# Mutating a minibinder against an Aphidius gifuensis lipocalin-family protein

The target is a lipocalin/cytosolic fatty-acid binding domain-containing protein from Aphidius gifuensis: MYANTLAQIPIFEDPQISPMENFDKSQYIGDWYEIARIPNIFELGQKCSTFTYKLNERKGSLFEVITTKSEITNKIHKQIAINSPARDQPASVFNVYYAWLIKIGKLTILSTDYKNYAVKTLVTPLIGTSRLQMAWILSRNPTLSSEYHQLAEDVLRANNISPATLKPTNQIDC

The starting binder has 76 residues: MDEQKEIIKLMLIFMYFDLKMEEKRLEKVLKNNDDDDDDDDDDDEFYGLTLKEKKEALKAIRSFIEIIKEGYAALS

The two are predicted to dock like this:
Amino acid sequence: MYANTLAQIPIFEDPQISPMENFDKSQYIGDWYEIARIPNIFELGQKCSTFTYKLNERKGSLFEVITTKSEITNKIHKQIAINSPARDQPASVFNVYYAWLIKIGKLTILSTDYKNYAVKTLVTPLIGTSRLQMAWILSRNPTLSSEYHQLAEDVLRANNISPATLKPTNQIDC
Amino acid sequence: MDEQKEIIKLMLIFMYFDLKMEEKRLEKVLKNNDDDDDDDDDDDEFYGLTLKEKKEALKAIRSFIEIIKEGYAALS
């Protein structure tokens, strides 16, 4: 945990992933609980991660608030990201800007039924051709049934992301 | 193990300084532009953001800085 909190391994080619077809932003809005994540620098030592999306109808972007609770200090942290539609890409692909200002990478919605689960991945450039790939399993509830969890893992495998690299997110005592 | 931990620490240090630079730039812009929610002239890395968005960006950047400091302390 403490010594191995970041499981991101750089990749050197664009990942082979398939963006969700016919993604409907209007059904994706609202609250999602993080069920599992590839450990990453945005969430070090954080539990109770949730994502809240609002649609900016004028720009077609999603306003994203990420809320976490520190396992160390118990402080609540809120972070903001703007998910802007990516040009000439499916509706499920976004350029992500931290706090409007810092482009952090390309976010792809891989699958969601809007009412129970979602699977998304973010690819962040590093140095040269290297990149970090992050991924998440989300749920409309603080837990996810084993059926939907298996479905989400199957989506990850189909997109060349090993479910074993995701660690459960602590959603207790939030 | 130890090598992976040191790589994470370096990434945290790099991110910390980048975020501190952005924090300082936003603080300067906000100090010079009290109640105007219009675009700022000569300080323009934040060109096109409203005053409200600049304030929210500053809060978010500060929150990320705290997360990084907490993570670094946990690895030390």

The target's site includes a hydrophobic loop (Ile41, Phe42, Leu44), a polar patch (Gln46, Ser70, His77) and an aromatic and aliphatic stretch from Tyr98 to Ile102. Two binder helices and their connecting loop face it.

Every structure and outcome here is computed, not measured. Each variant is compared with the parent, the best design so far. Mutated residues belong to the binder, and their contact partners to the target.

## Glutamate 45 to lysine

Glu45, in the loop, has no lasting target contact. Does reversing its charge increase predicted binding, decrease it or leave it unchanged?

It is essentially unchanged. Lys45 finds no steady partner either, which probably explains the tolerance.

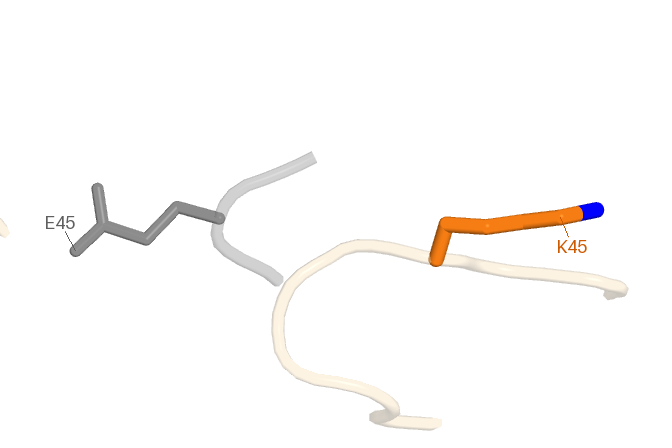
Glutamate 45 to lysine, with the old side chain gray and the new orange; target residues, otherwise blue, are too distant to appear. These views use one predicted model apiece and draw its polar contacts as dashes; the text goes by what most predictions agree on, which may be fewer bonds.

## Glutamate 70 to isoleucine

Glu70, in helix 2, hydrogen-bonds to Gln46, Ser70, Thr73 and His77. Would you expect isoleucine to help?

No, it is predicted to hinder engagement. Ile70 only grazes the surface, and its side chain cannot hydrogen-bond. Losing those bonds without polar compensation is the likely cost.

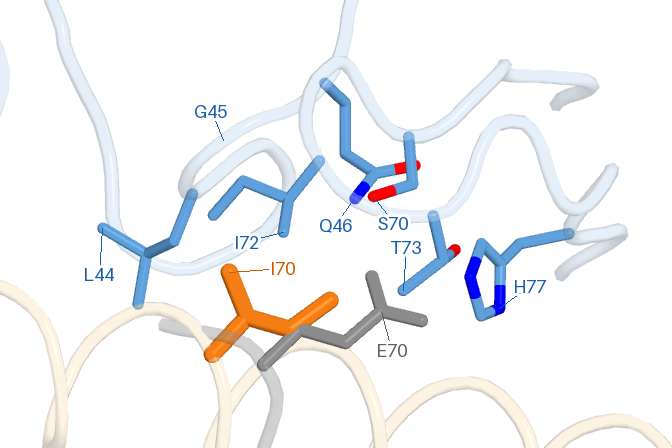
Glutamate 70 to isoleucine, beside target Gln46, Ser70, Thr73 and His77.

## Glutamate 56 to methionine, isoleucine 67 to valine, glutamate 70 to aspartate

Along helix 2, Glu56 touches Trp100, Ile67 meets Gln46, His77 and Gln79, and Glu70 bonds to the polar patch. Will these mutations let the binder engage more strongly?

Yes, more strongly in the prediction, and this variant becomes the parent. Met56 adds Phe63 and Ile80, Val67 releases Gln79, and Asp70 keeps bonds to Gln46 and Ser70 while touching Ile72. Extra hydrophobic packing plausibly helps, though no single mutation can be credited.

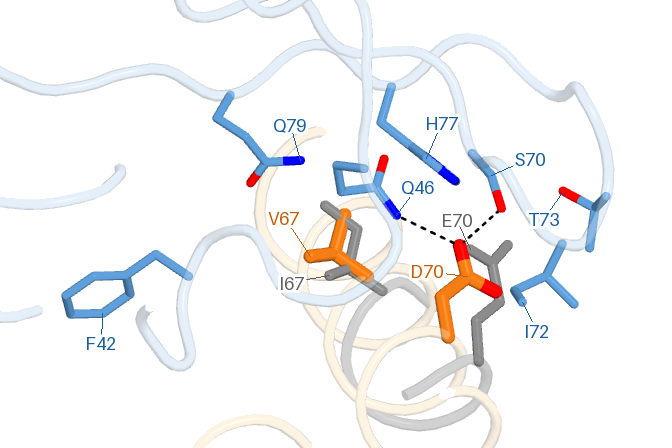
Glutamate 70 to aspartate and isoleucine 67 to valine, near target Gln46, Ser70 and His77.

## Glutamate 53 to lysine

Glu53, in helix 2, lies against Trp100. Does lysine make a better, worse or equivalent binder?

An equivalent one, as modelled. Lys53 keeps that contact, suggesting that the ring needs a stretch of carbon chain more than a particular charge.

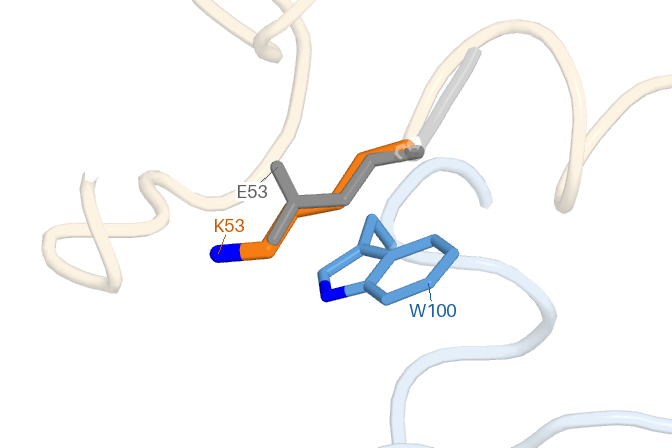
Glutamate 53 to lysine, beside target Trp100.

## Phenylalanine 64 to glycine

Phe64, in helix 2, presses against Phe42, Gln79 and Tyr98. Is binding better without its side chain, or not?

Predicted binding is better, and Gly64 is carried forward. It scarcely reaches the target, but binder Leu19 now meets Tyr98 and binder Glu22 meets Leu101. Removing the ring may let helix 1 settle closer.

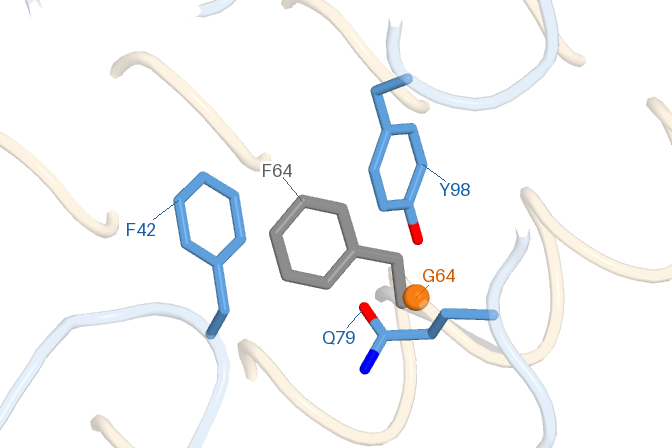
Phenylalanine 64 to glycine, with target Phe42, Gln79 and Tyr98.

## Isoleucine 8 to glycine, phenylalanine 46 to isoleucine, alanine 73 to isoleucine

Ile8 in helix 1 brushes Leu6, Gln8, Ile41 and Leu44, loop residue Phe46 rests on Leu101, and Ala73 in helix 2 grazes Ile72. Is this trio of mutations an upgrade?

No, more of a predicted sidegrade. Gly8 stays marginal, Ile46 loses Leu101, and Ile73 settles against Ile72. Gain and loss may cancel.

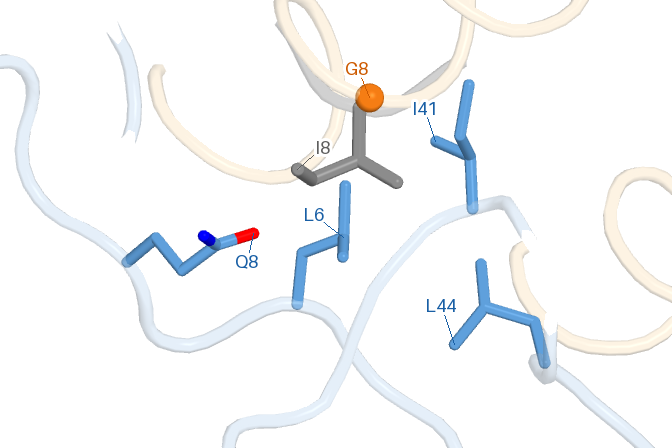
Isoleucine 8 to glycine, near target Leu6, Gln8, Ile41 and Leu44.

## Aspartate 70 to tyrosine

Asp70 bonds to Gln46 and Ser70 and touches Ile72. Does tyrosine raise, lower or preserve binding?

Computed binding is about unchanged. Tyr70 merely skims Thr73 and His77, but binder Glu66 gains a salt bridge to Lys75 and a hydrogen bond to His77. These may supply compensation that the isoleucine variant lacks.

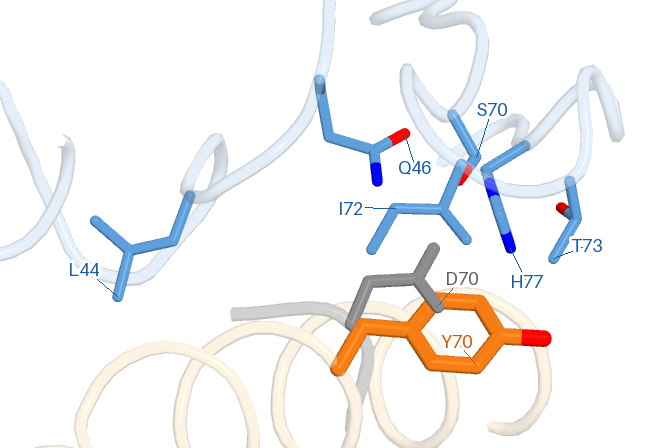
Aspartate 70 to tyrosine, with target Gln46, Ser70, Thr73 and His77.

## Methionine 11 to valine, aspartate 18 to tyrosine, aspartate 70 to tyrosine

In helix 1, Met11 contacts Ile41, Leu126 and Leu132, and Asp18 grazes Ile102. Asp70 still bonds to the polar patch. Should this combination help?

No, it is expected to hinder engagement. Val11 keeps only Leu126, Tyr18 meets Ile102, Tyr70 trades its bonds for contact with Thr73, and binder Glu22 loses Leu101 and Ile102. Since Tyr70 alone is tolerated, suspicion falls on the helix 1 mutations or the combination.

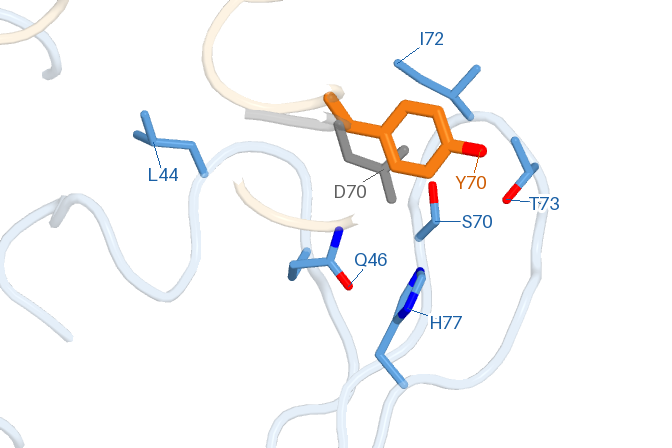
Aspartate 70 to tyrosine, near target Gln46, Ser70, Ile72 and Thr73.

## Alanine 60 to serine

Ala60, in helix 2, sits against Gln79 and Ile80, its backbone hydrogen-bonded to Tyr98. Will serine strengthen engagement?

Yes, modelled engagement is stronger, and Ser60 joins the parent. It keeps those contacts and adds hydrogen bonds to Tyr98 and the backbone of Ile80, while binder Asp70 gains one to His77. A small hydroxyl apparently satisfies nearby polar groups without crowding them.

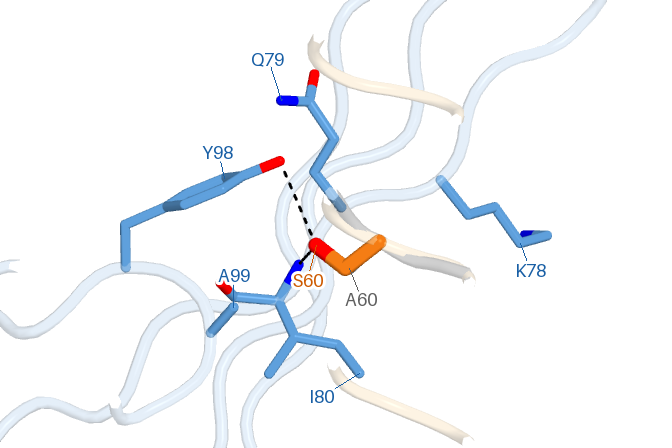
Alanine 60 to serine, among target Gln79, Ile80 and Tyr98.

## Isoleucine 8 to valine, glutamate 22 to aspartate, isoleucine 61 to valine

Ile8 and Glu22 in helix 1 touch Leu6 and Ile102 respectively, and Ile61 in helix 2 touches Ala99. Is a binder with all three shortened better, worse or equivalent?

Equivalent, by prediction. Both valines make only faint contact, and Asp22 switches to Leu101. The original contacts seem dispensable.

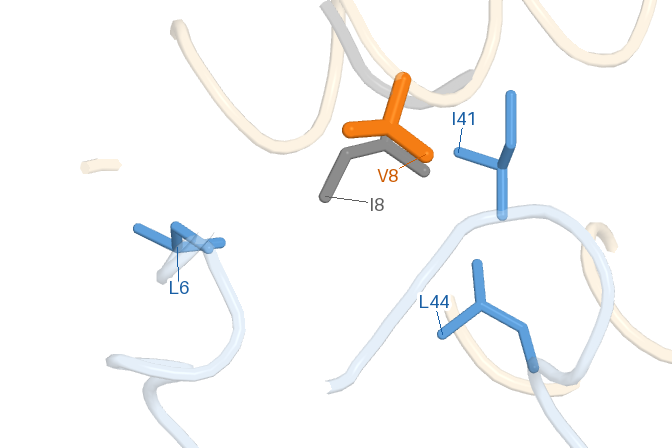
Isoleucine 8 to valine, near target Leu6, Ile41 and Leu44.

## Serine 60 to tryptophan

Ser60 hydrogen-bonds to both Ile80 and Tyr98. Is binding better with tryptophan, or not?

It is predicted to be far worse. Trp60 lies against Lys78, Ile80 and Trp100, but every hydrogen bond at this position disappears, and binder Ala57 loses Ala99. The bulky ring probably disturbs the helix's close fit.

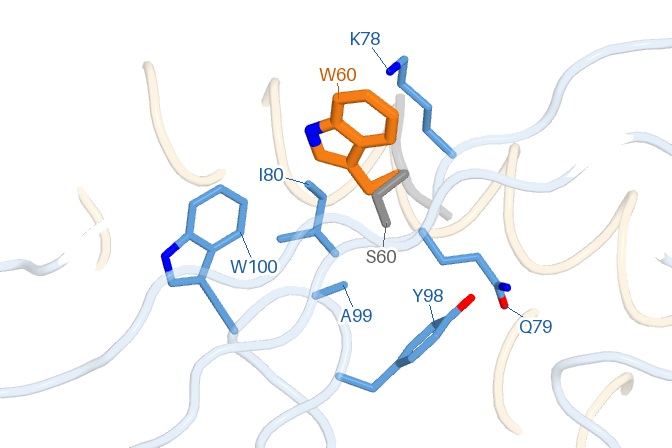
Serine 60 to tryptophan, with target Lys78, Ile80, Tyr98 and Trp100.

## Leucine 49 to methionine, serine 63 to aspartate, glycine 71 to methionine

Loop residue Leu49 touches Trp100. In helix 2, Ser63 bonds to the backbone of Lys78 and Gly71 grazes Leu44. Are these mutations an upgrade?

No, a predicted downgrade. Met49 adds Leu101, Asp63 adds His77, and Met71 leans on Leu44 and Gly45, yet binder Asp70 loses its bonds to Gln46 and Ser70. That loss may outweigh the new packing, though the mutation responsible is unclear.

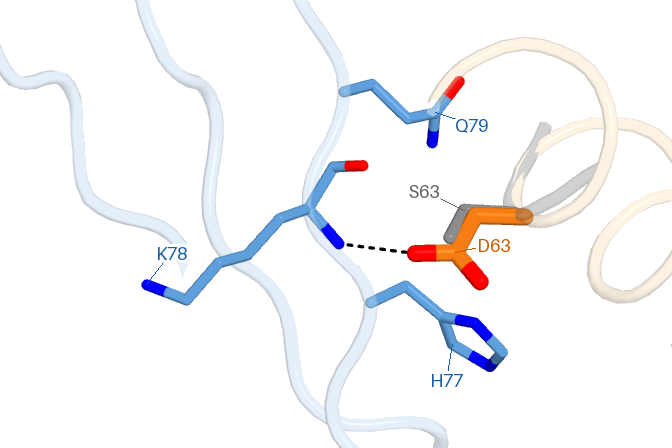
Serine 63 to aspartate, beside target His77, Lys78 and Gln79.

## Aspartate 42 to methionine, glutamate 45 to lysine, glutamate 53 to lysine

Asp42 and Glu45 in the loop lack steady partners, while Glu53 touches Trp100. Does replacing these acids increase binding, decrease it or neither?

Neither, in the prediction. Met42 and Lys45 only brush the target, and Lys53 keeps Trp100 despite approaching the like charge of target Lys59. These acids appear to contribute little.

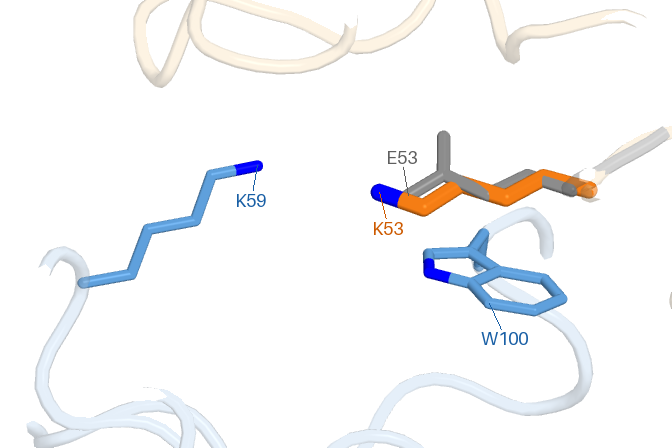
Glutamate 53 to lysine, with target Lys59 and Trp100.

## Glutamate 22 to threonine, glutamate 53 to lysine, serine 63 to alanine

Glu22 contacts Ile102, Glu53 contacts Trp100, and Ser63 bonds to the backbone of Lys78. Would you expect these replacements to help?

No, modelled engagement seems unaffected. Lys53 holds Trp100, while Thr22 and Ala63 make only light contact. The Ser63 hydrogen bond therefore looks nonessential.

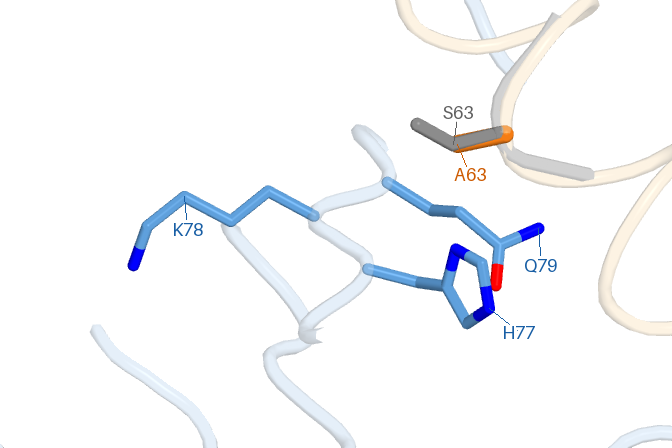
Serine 63 to alanine, near target His77, Lys78 and Gln79.

## Glutamate 53 to lysine, alongside Ser60 and Gly64

Glu53 still rests on Trp100. Will lysine alone let the present parent engage more strongly?

No, it is predicted to engage about as strongly. Lys53 keeps Trp100, binder Leu49 gains Leu101, and binder Ile61 loses Ala99. Again, either charge seems acceptable.

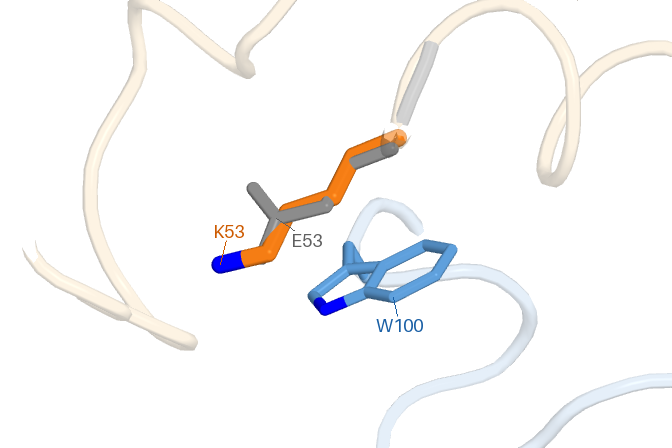
Glutamate 53 to lysine, next to target Trp100.

## What the target wants

The best design carries Met56, Ser60, Gly64, Val67 and Asp70. It is predicted to bind far better than the start, with a confidently modelled interface.

Its sequence is: MDEQKEIIKLMLIFMYFDLKMEEKRLEKVLKNNDDDDDDDDDDDEFYGLTLKEKKMALKSIRSGIEVIKDGYAALS

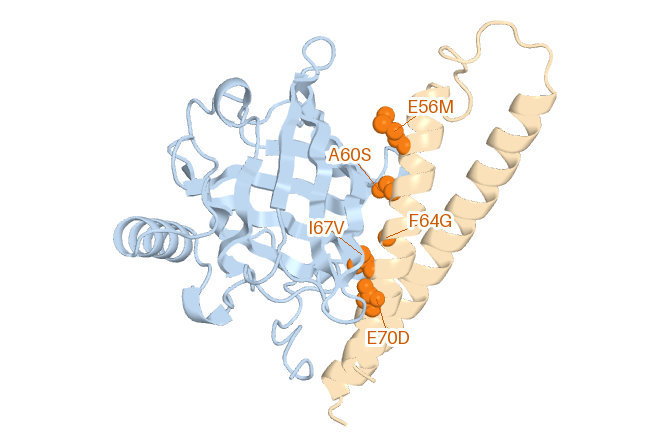
The final complex, with the target pale blue, the binder pale orange and mutated side chains as orange spheres.

The predictions favor a closely seated helix 2, with a small hydrogen-bonding serine at binder position 60 and glycine over phenylalanine at 64. As a group, they also favor Met56 against Ile80 and Trp100, Val67 against Gln46 and His77, and Asp70 bonded to the polar patch. Binder Met11, Met15 and Leu19 add hydrophobic contacts with the target's Ile41, Phe42 and Tyr98.

Charge at binder positions 45 and 53 matters little in these models. They argue against tryptophan's bulk at 60, and against giving up position 70's hydrogen bonds without polar contacts to replace them.